# Tuning a minibinder against a pyridoxamine 5'-phosphate oxidase family protein

The target is a pyridoxamine 5'-phosphate oxidase family protein from Propionibacteriales.

Target sequence: MARYGHLSELDVEECRHLLRGRTVGRVGWTSSSGPQILPVTYTLAGDAIVFRVRPGSRLGELAEATEVSFQVDDLDDETRTGWSVLVTGRSGPWTGAVGEEPQPWAPGERPLVIGIEPDVITGRSVAAD

Starting binder: HREYTREELERILEEYLNSPQGPLIKALMETQRGMSDEEIDKLLDEYGFDDEEFRQAVRRALS

Predicted structure:
């Protein structure tokens, strides 16, 4: 007989560890045209979440200081287990060093690099028993 | 005259999903359910996915 798992709250260090193990997250923010949520390929630079965007895109709005949510998860519907990490913070242009990353859409095109400074990091997990 | 077959578009999409950009493409497609062809093209423009074969594969998969 299947059982529901146990819901646990993750501490900040567990959340940071999980964020290091993934490459794609979702950024949510309020735009003048309404709420937006879009995926990005990200990396971590210290505590900051860093990703590249095409200039002029909706994600390019985040080069202006903006309150954002950033979410990463890994959920398994079959086992009903997984985790979710939510970061709230502020976006802005990133001028620090970044690691090697895939290049964008055209040779010679320069992306905008965005960083999110976290304010609050929370996470939850469900383990099967 | 000839268009891509269903099988060809499925193969093209699979190649992209198996690339280093695969996780991003998967997340994009999960987020963008129910979009029109024009909306899909604009989204793909924002991410720099400019290959027409790939765009056709995505539009078919999301239709």
């Amino acid at each position: 007989m299947a059982r529901y798992g146990h819901l646990s709250e993750l501490d900040v260090e567990e959340c940071r560890h999980l964020l290091r193990g993934r490459t794609v997250g979702r950024v949510g923010w309020t735009s003048s045209s309404g709420p937006q949520i879009l995926p990005v390929t990200y990396t971590l630079a210290g505590d900051a979440i860093v990703f590249r965007v095409r200039p002029g895109s909706r994600l390019g709005e985040l080069a202006e200081a903006t309150e954002v949510s950033f979410q990463v998860d890994d959920l398994d519907d079959e086992t009903r287990t997984g985790w979710s990490v939510l970061v709230t913070g502020r976006s802005g242009p990133w001028t620090g060093a970044v690691g090697e990353e895939p290049q964008p859409w055209a040779p010679g095109e320069r992306p905008l690099v965005i960083g999110i400074e976290p304010d609050v990091i929370t996470g939850r997990s469900v383990a099967a028993d | 005259h000839r268009e891509y077959t269903r099988e060809e578009l499925e193969r093209i999409l699979e190649e992209y999903l198996n690339s280093p950009q695969g996780p991003l493409i998967k997340a994009l497609m999960e987020t963008q359910r129910g979009m029109s062809d024009e909306e899909i093209d604009k989204l793909l423009d924002e991410y720099g996915f400019d290959d027409e074969e790939f765009r056709q594969a995505v539009r078919r998969a999301l239709s």

All structures and effects on binding described here come from computational prediction, and none has been measured.

## 1. E46R

Q: Glu46, in the binder's third helix, lies against the target's Ser57 and Arg58 and forms a salt bridge with that arginine. What would you expect E46R to do to the predicted strength of binding?

A: It weakens it greatly, and the model can no longer place the binder reliably. The likely cause is charge reversal, which replaces an attraction to Arg58 with repulsion. The starting design stays.

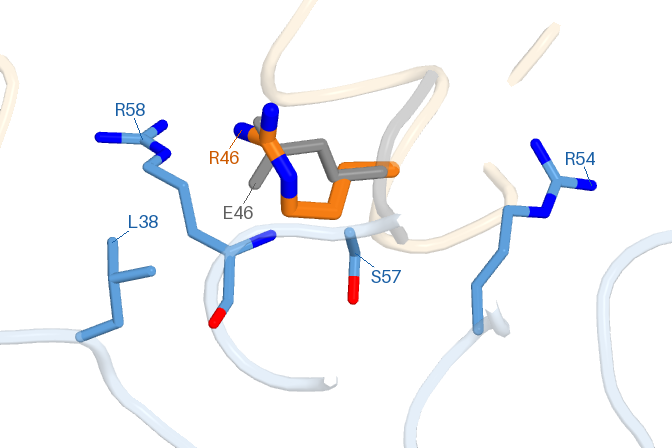
E46R laid onto the earlier design's pose, with the old side chain in gray, the new one in orange, and target residues Leu38, Arg54, Ser57 and Arg58 in blue. Here and below, any dashes link polar atoms that lie close in one sampled model; a bond that most other predictions lack is treated as absent in the text.

## 2. P23A/L24K

Q: In the binder's second helix, Pro23 grazes the target's Thr23 and Val24, while Leu24 rests on its Pro39 and Val40. True or false: P23A/L24K is predicted to favor binding.

A: False; it is predicted to disfavor binding strongly, and no dependable pose emerges. A charged lysine on a nonpolar patch is a plausible culprit, but its effect cannot be separated from the loss of the proline. Neither mutation is kept.

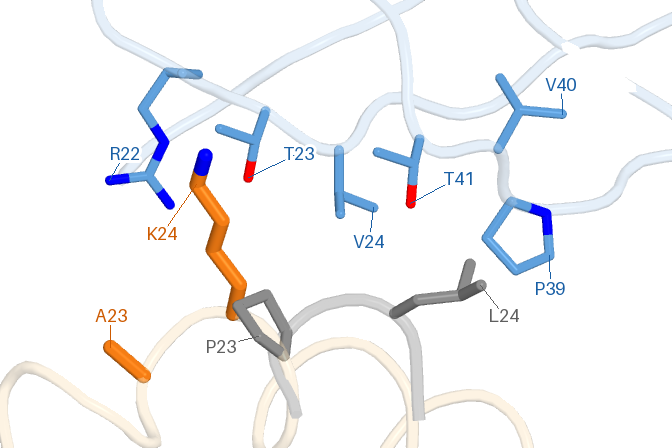
P23A/L24K laid onto the earlier design's pose, near target residues including Thr23, Val24, Pro39 and Val40.

## 3. M29L

Q: Binder Met29, also in the second helix, has no stable contact with the target. Does the M29L variant lose or gain predicted affinity relative to the best design so far?

A: It loses affinity. Leucine makes no lasting contact either, so the interface does not explain the loss. Its branched side chain may fit the binder's own packing less well than flexible methionine, which stays.

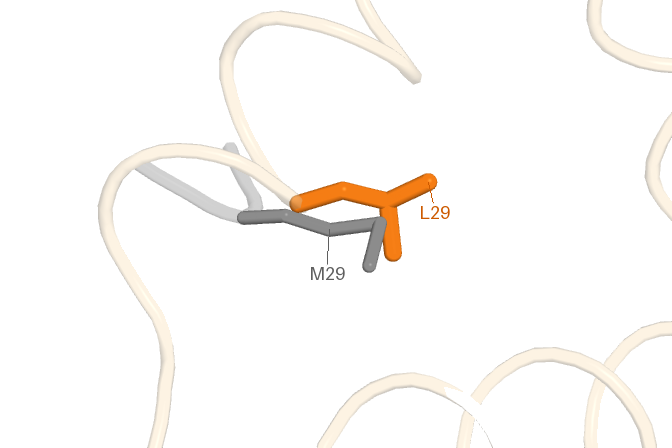
M29L, with no target residue close enough to be drawn.

## 4. R33K/E46D

Q: Binder Arg33 sits in a loop without a regular target partner, and Glu46 meets the target's Ser57 and Arg58. True or false: R33K/E46D would boost the binder's predicted affinity.

A: True, it goes up, and this becomes the best design so far. Lys33 also lacks a partner. Asp46 keeps the contact with Ser57 and the salt bridge to Arg58, though it no longer packs against the arginine. A shorter acid may hold the charge in a better place, but this variant alone cannot assign credit to either mutation.

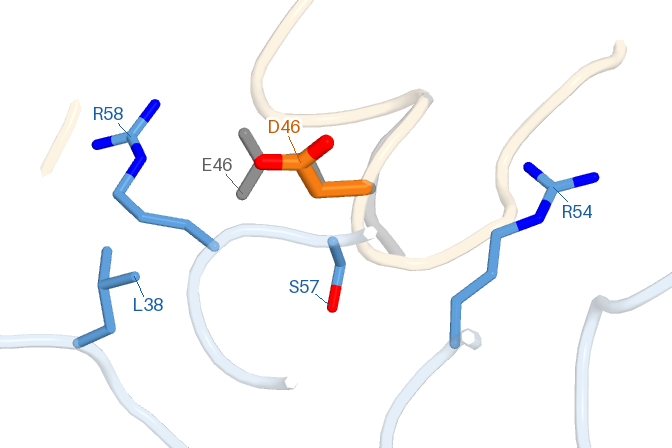
E46D with target residues Leu38, Arg54, Ser57 and Arg58.

## 5. K42A

Q: Lys42, in the binder's third helix, has no consistent contact with the target. What, if anything, would K42A do to predicted binding?

A: It probably weakens it. Ala42 just brushes the target's Arg58, and elsewhere binder Phe49 loses its contact with target Pro104. These shifts do not establish a cause; the lysine may help steady its own acid-rich helix. Lys42 is retained.

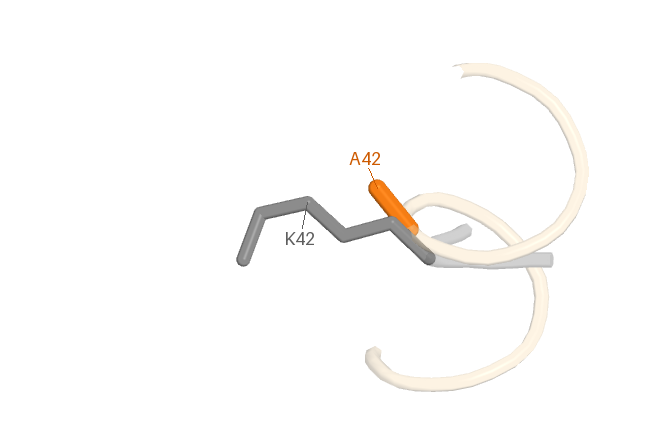
K42A, with no target residue near enough to show.

## 6. L24N/L28I

Q: Binder Leu24 covers the target's Pro39 and Val40, and Leu28, one helical turn along, also presses on Pro39. True or false: compared with the best design so far, L24N/L28I would favor binding in the model.

A: False; it disfavors binding sharply, leaving the binder's placement uncertain. Asparagine brings a polar group to a nonpolar surface, while isoleucine branches closer to the backbone than leucine and fills space differently. Either could be responsible, though both variants that make position 24 polar fare badly. The leucines stay.

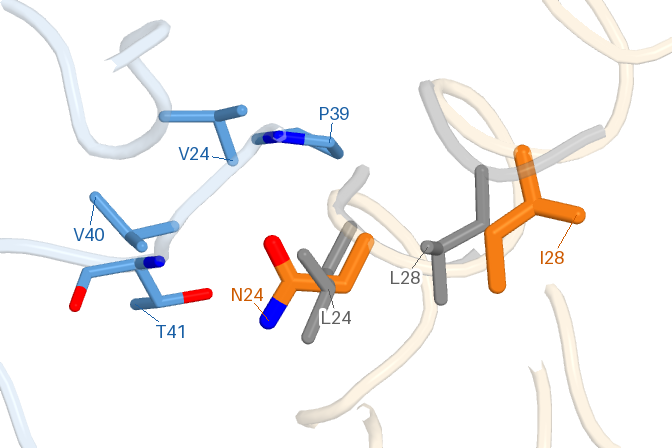
L24N/L28I laid onto the earlier design's pose, with target residues Val24, Pro39, Val40 and Thr41.

## 7. E30L

Q: Glu30, in the binder's second helix, forms a salt bridge with the target's Arg26. Can you tell whether the E30L variant loses or gains predicted affinity?

A: It loses a great deal, and the model finds no trustworthy binding arrangement. Leucine cannot pair with an arginine's charge, which suggests that this spot suits an acid better than a greasy side chain. Glu30 is kept.

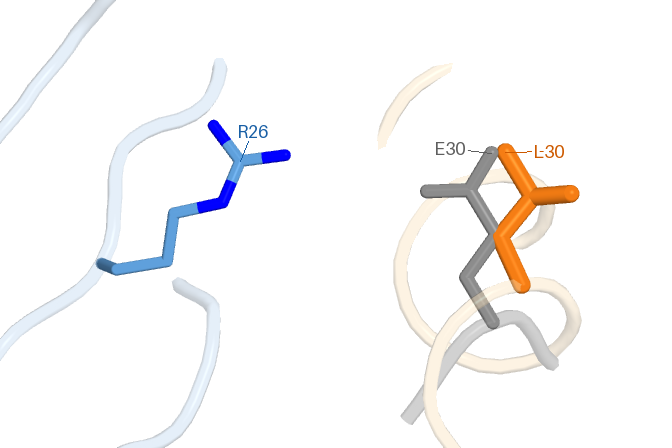
E30L beside target residue Arg26.

## 8. Q21M

Q: Gln21, early in the binder's second helix, hydrogen-bonds to the backbone of target Pro102. True or false: Q21M would raise the computed affinity.

A: False; it falls steeply, and the docking becomes unreliable. Methionine is similar in size to glutamine but has no amide to donate a hydrogen bond, so the polar tip is probably what matters. The mutation is dropped.

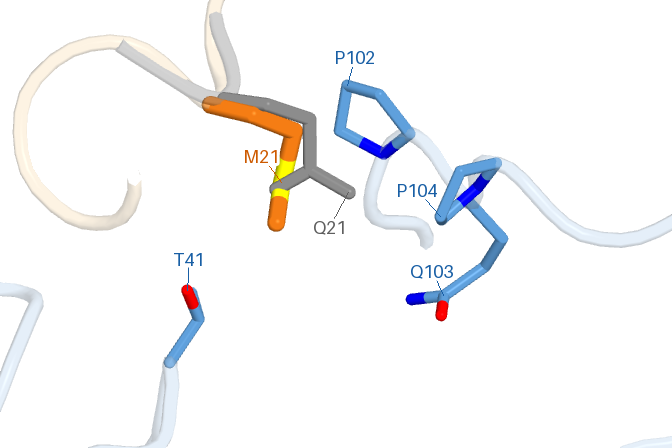
Q21M laid onto the earlier design's pose, with target residues Thr41, Pro102, Gln103 and Pro104.

## 9. F49H

Q: Phe49, in the loop after the binder's third helix, leans on the target's Pro104. How would you expect F49H to affect modelled binding?

A: It weakens it severely, with no convincing pose remaining. Histidine is still a ring, but smaller and more polar. It may be a poorer partner for the proline, or a poorer support for the binder's own fold. Phe49 stays.

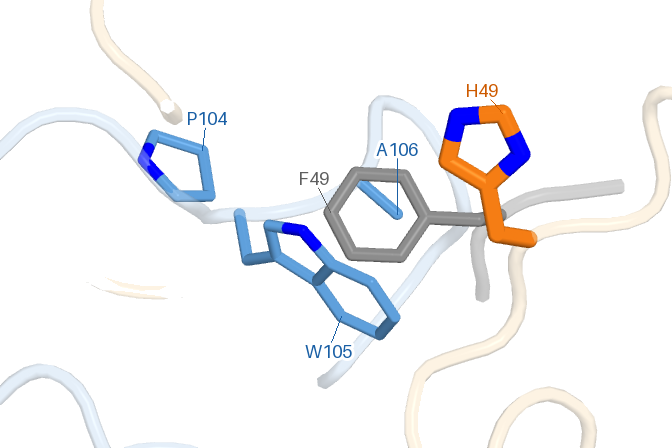
F49H with target residues Pro104, Trp105 and Ala106.

## 10. A27N

Q: Binder Ala27 sits against the target's Pro39, alongside the second helix's Leu24 and Leu28. True or false: the prediction for A27N is stronger binding than for the best design so far.

A: False; predicted binding is far weaker, and the model cannot settle on a complex. Alanine probably lets the helix approach Pro39 closely, whereas asparagine adds both bulk and polarity in a tight, nonpolar place. Alanine is retained.

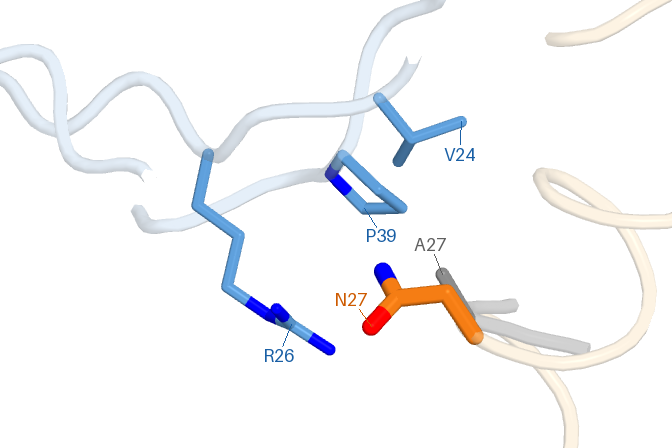
A27N laid onto the earlier design's pose, with target residues Val24, Arg26 and Pro39.

## 11. D46E

Q: Binder Asp46 touches the target's Ser57 and pairs with its Arg58. Does D46E, which restores the original residue while keeping Lys33, lose or gain predicted affinity?

A: It loses affinity. Glu46 keeps those contacts, and also packs against Arg58 and hydrogen-bonds to its backbone, so extra contacts need not mean a better design. This variant isolates position 46 and shows that aspartate is preferred there, perhaps because a shorter side chain gives up less freedom in forming the salt bridge. Asp46 stays.

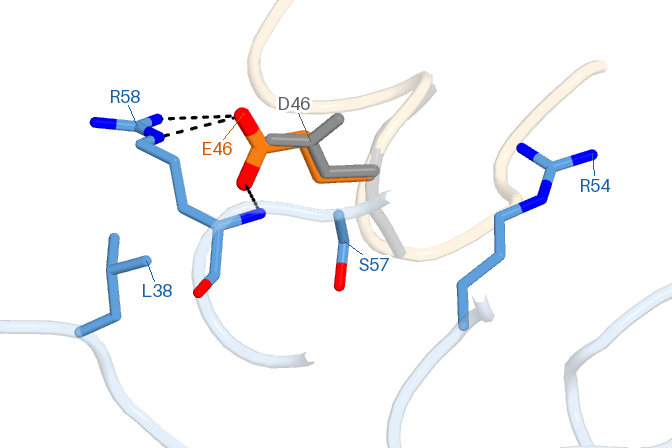
D46E with target residues Leu38, Arg54, Ser57 and Arg58.

## 12. Q32A

Q: Gln32, toward the end of the binder's second helix, makes no persistent target contact. True or false: Q32A would boost predicted affinity.

A: True, it rises, making this the best design so far. Ala32 has no target partner either, so the contacts leave the gain unexplained; alanine's strong preference for helices may help. Binder Phe49 loses its contact with target Pro104, which suggests that this contact is dispensable and that the trouble with F49H may lie elsewhere.

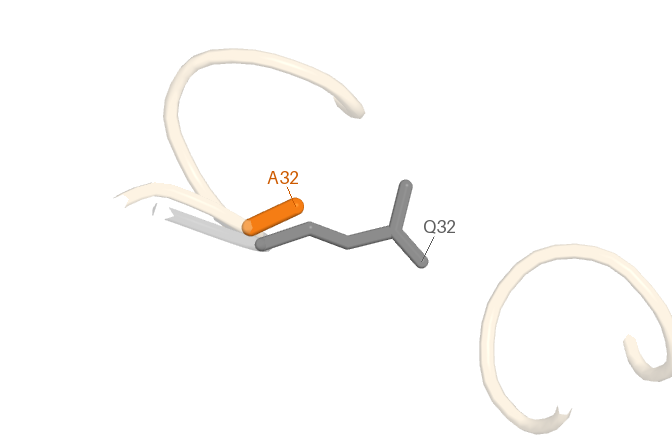
Q32A, with no target residue within drawing range.

## 13. R59K

Q: Arg59, in the binder's fourth helix, does not steadily engage the target. What would you expect R59K to do to computed binding strength, if anything?

A: Probably nothing, as the variant fares about the same. Lysine preserves the positive charge and likewise finds no target partner, so little seems to change. Arg59 is kept.

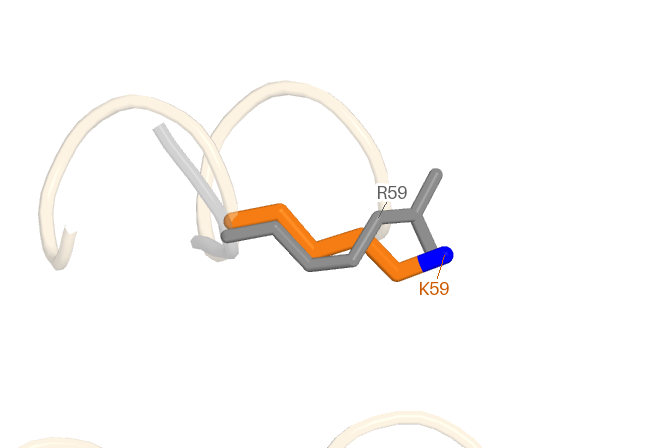
R59K, with no target residue close enough to appear.

## 14. I25V/D51A

Q: Neither Ile25, in the binder's second helix, nor Asp51, in a binder loop, holds a contact with the target. True or false: I25V/D51A is predicted to favor binding.

A: False; predicted binding is essentially unaffected. Neither new residue engages the target, and although binder Asp45 gains a salt bridge with target Arg54, no overall benefit follows. Both mutations may be harmless, or their effects may cancel. They are not carried forward.

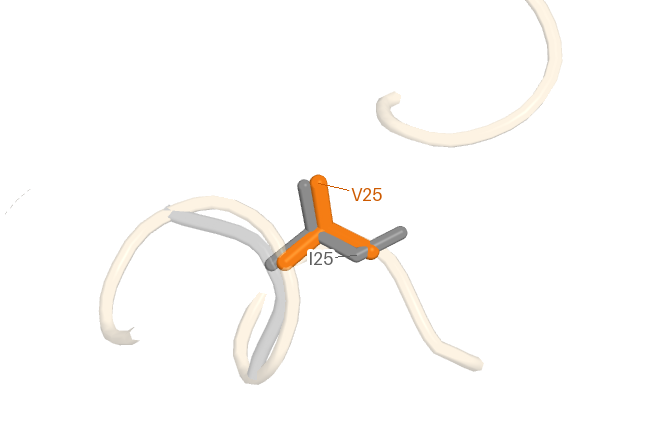
I25V, with no target residue near enough to be drawn.

## 15. L43F

Q: Leu43, in the binder's third helix, lightly touches the target's Leu38 and Arg58. Would the L43F variant lose or gain affinity in the model, relative to the best design so far?

A: It loses affinity. Phenylalanine makes the same glancing contacts, so its extra bulk buys no closer fit. The rigid ring may instead disturb how the binder's helices pack together. Leu43 stays.

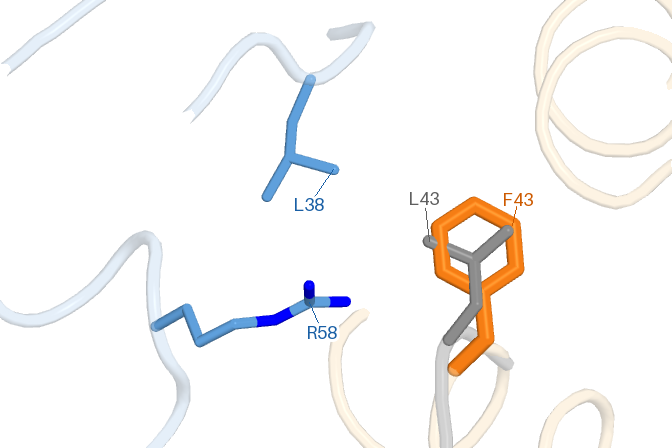
L43F with target residues Leu38 and Arg58.

## 16. R60F

Q: Arg60, in the binder's fourth helix, has no lasting contact with the target. True or false: R60F would increase predicted affinity.

A: False; it stays about level. Phe60 does not engage the target either, which probably explains why such a large chemical change matters so little. The mutation is not adopted.

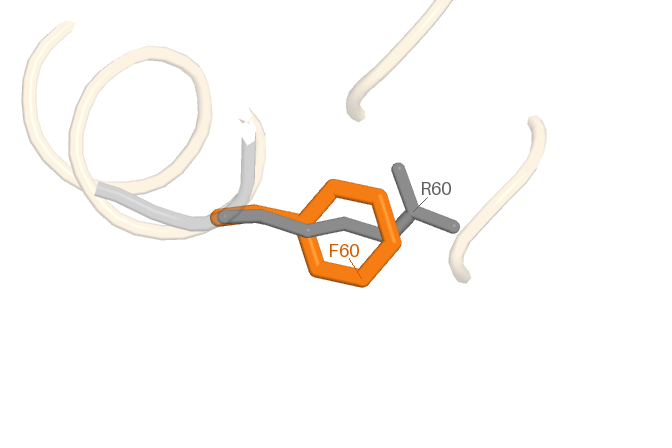
R60F, with no target residue close enough to show.

## The final design

The best design overall is variant 12, which carries Q32A/R33K/E46D. Its modelled interface is confident, and its predicted binding is far better than that of the starting design.

Final binder: HREYTREELERILEEYLNSPQGPLIKALMETAKGMSDEEIDKLLDDYGFDDEEFRQAVRRALS

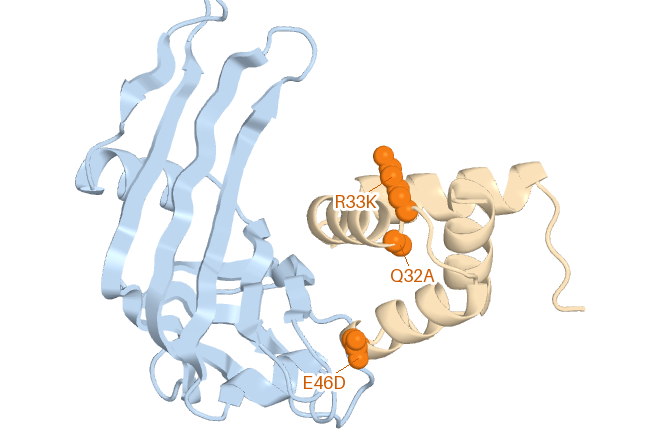
The whole final complex, with the target in pale blue, the binder in pale orange, and the side chains that differ from the start as orange spheres.

## What the predictions favor against this target

The predictions favor a close, nonpolar fit around the target's Pro39 and Val40. The binder supplies it with Leu24, a small Ala27 and Leu28, and every variant that brings polarity to this cluster fares far worse. Binder Tyr47, never varied, hydrogen-bonds to the backbone of Pro39 and packs against that residue and target Leu59.

The target's arginines call for acids. Opposite Arg58, binder position 46 does best with aspartate, less well with glutamate and very poorly with arginine. At target Arg54, binder Asp50 forms a salt bridge and Asp45 a backbone hydrogen bond, though neither was mutated. Glutamate is also favored over leucine at binder position 30, even though its salt bridge to Arg26 is not among the final design's main contacts.

Binder Pro20 and Gln21 rest on the target's Pro102, and glutamine is strongly preferred to methionine at 21. Among binder positions with little or no target contact in the final design, the predictions favor Ala32, Met29, Lys42, Leu43 and Phe49, possibly for the sake of the fold, while 59 and 60 tolerate the mutations tried. Above all, they advise against polar groups on the Pro39 patch, positive charge facing Arg58, and nonpolar replacements for Gln21 or Glu30.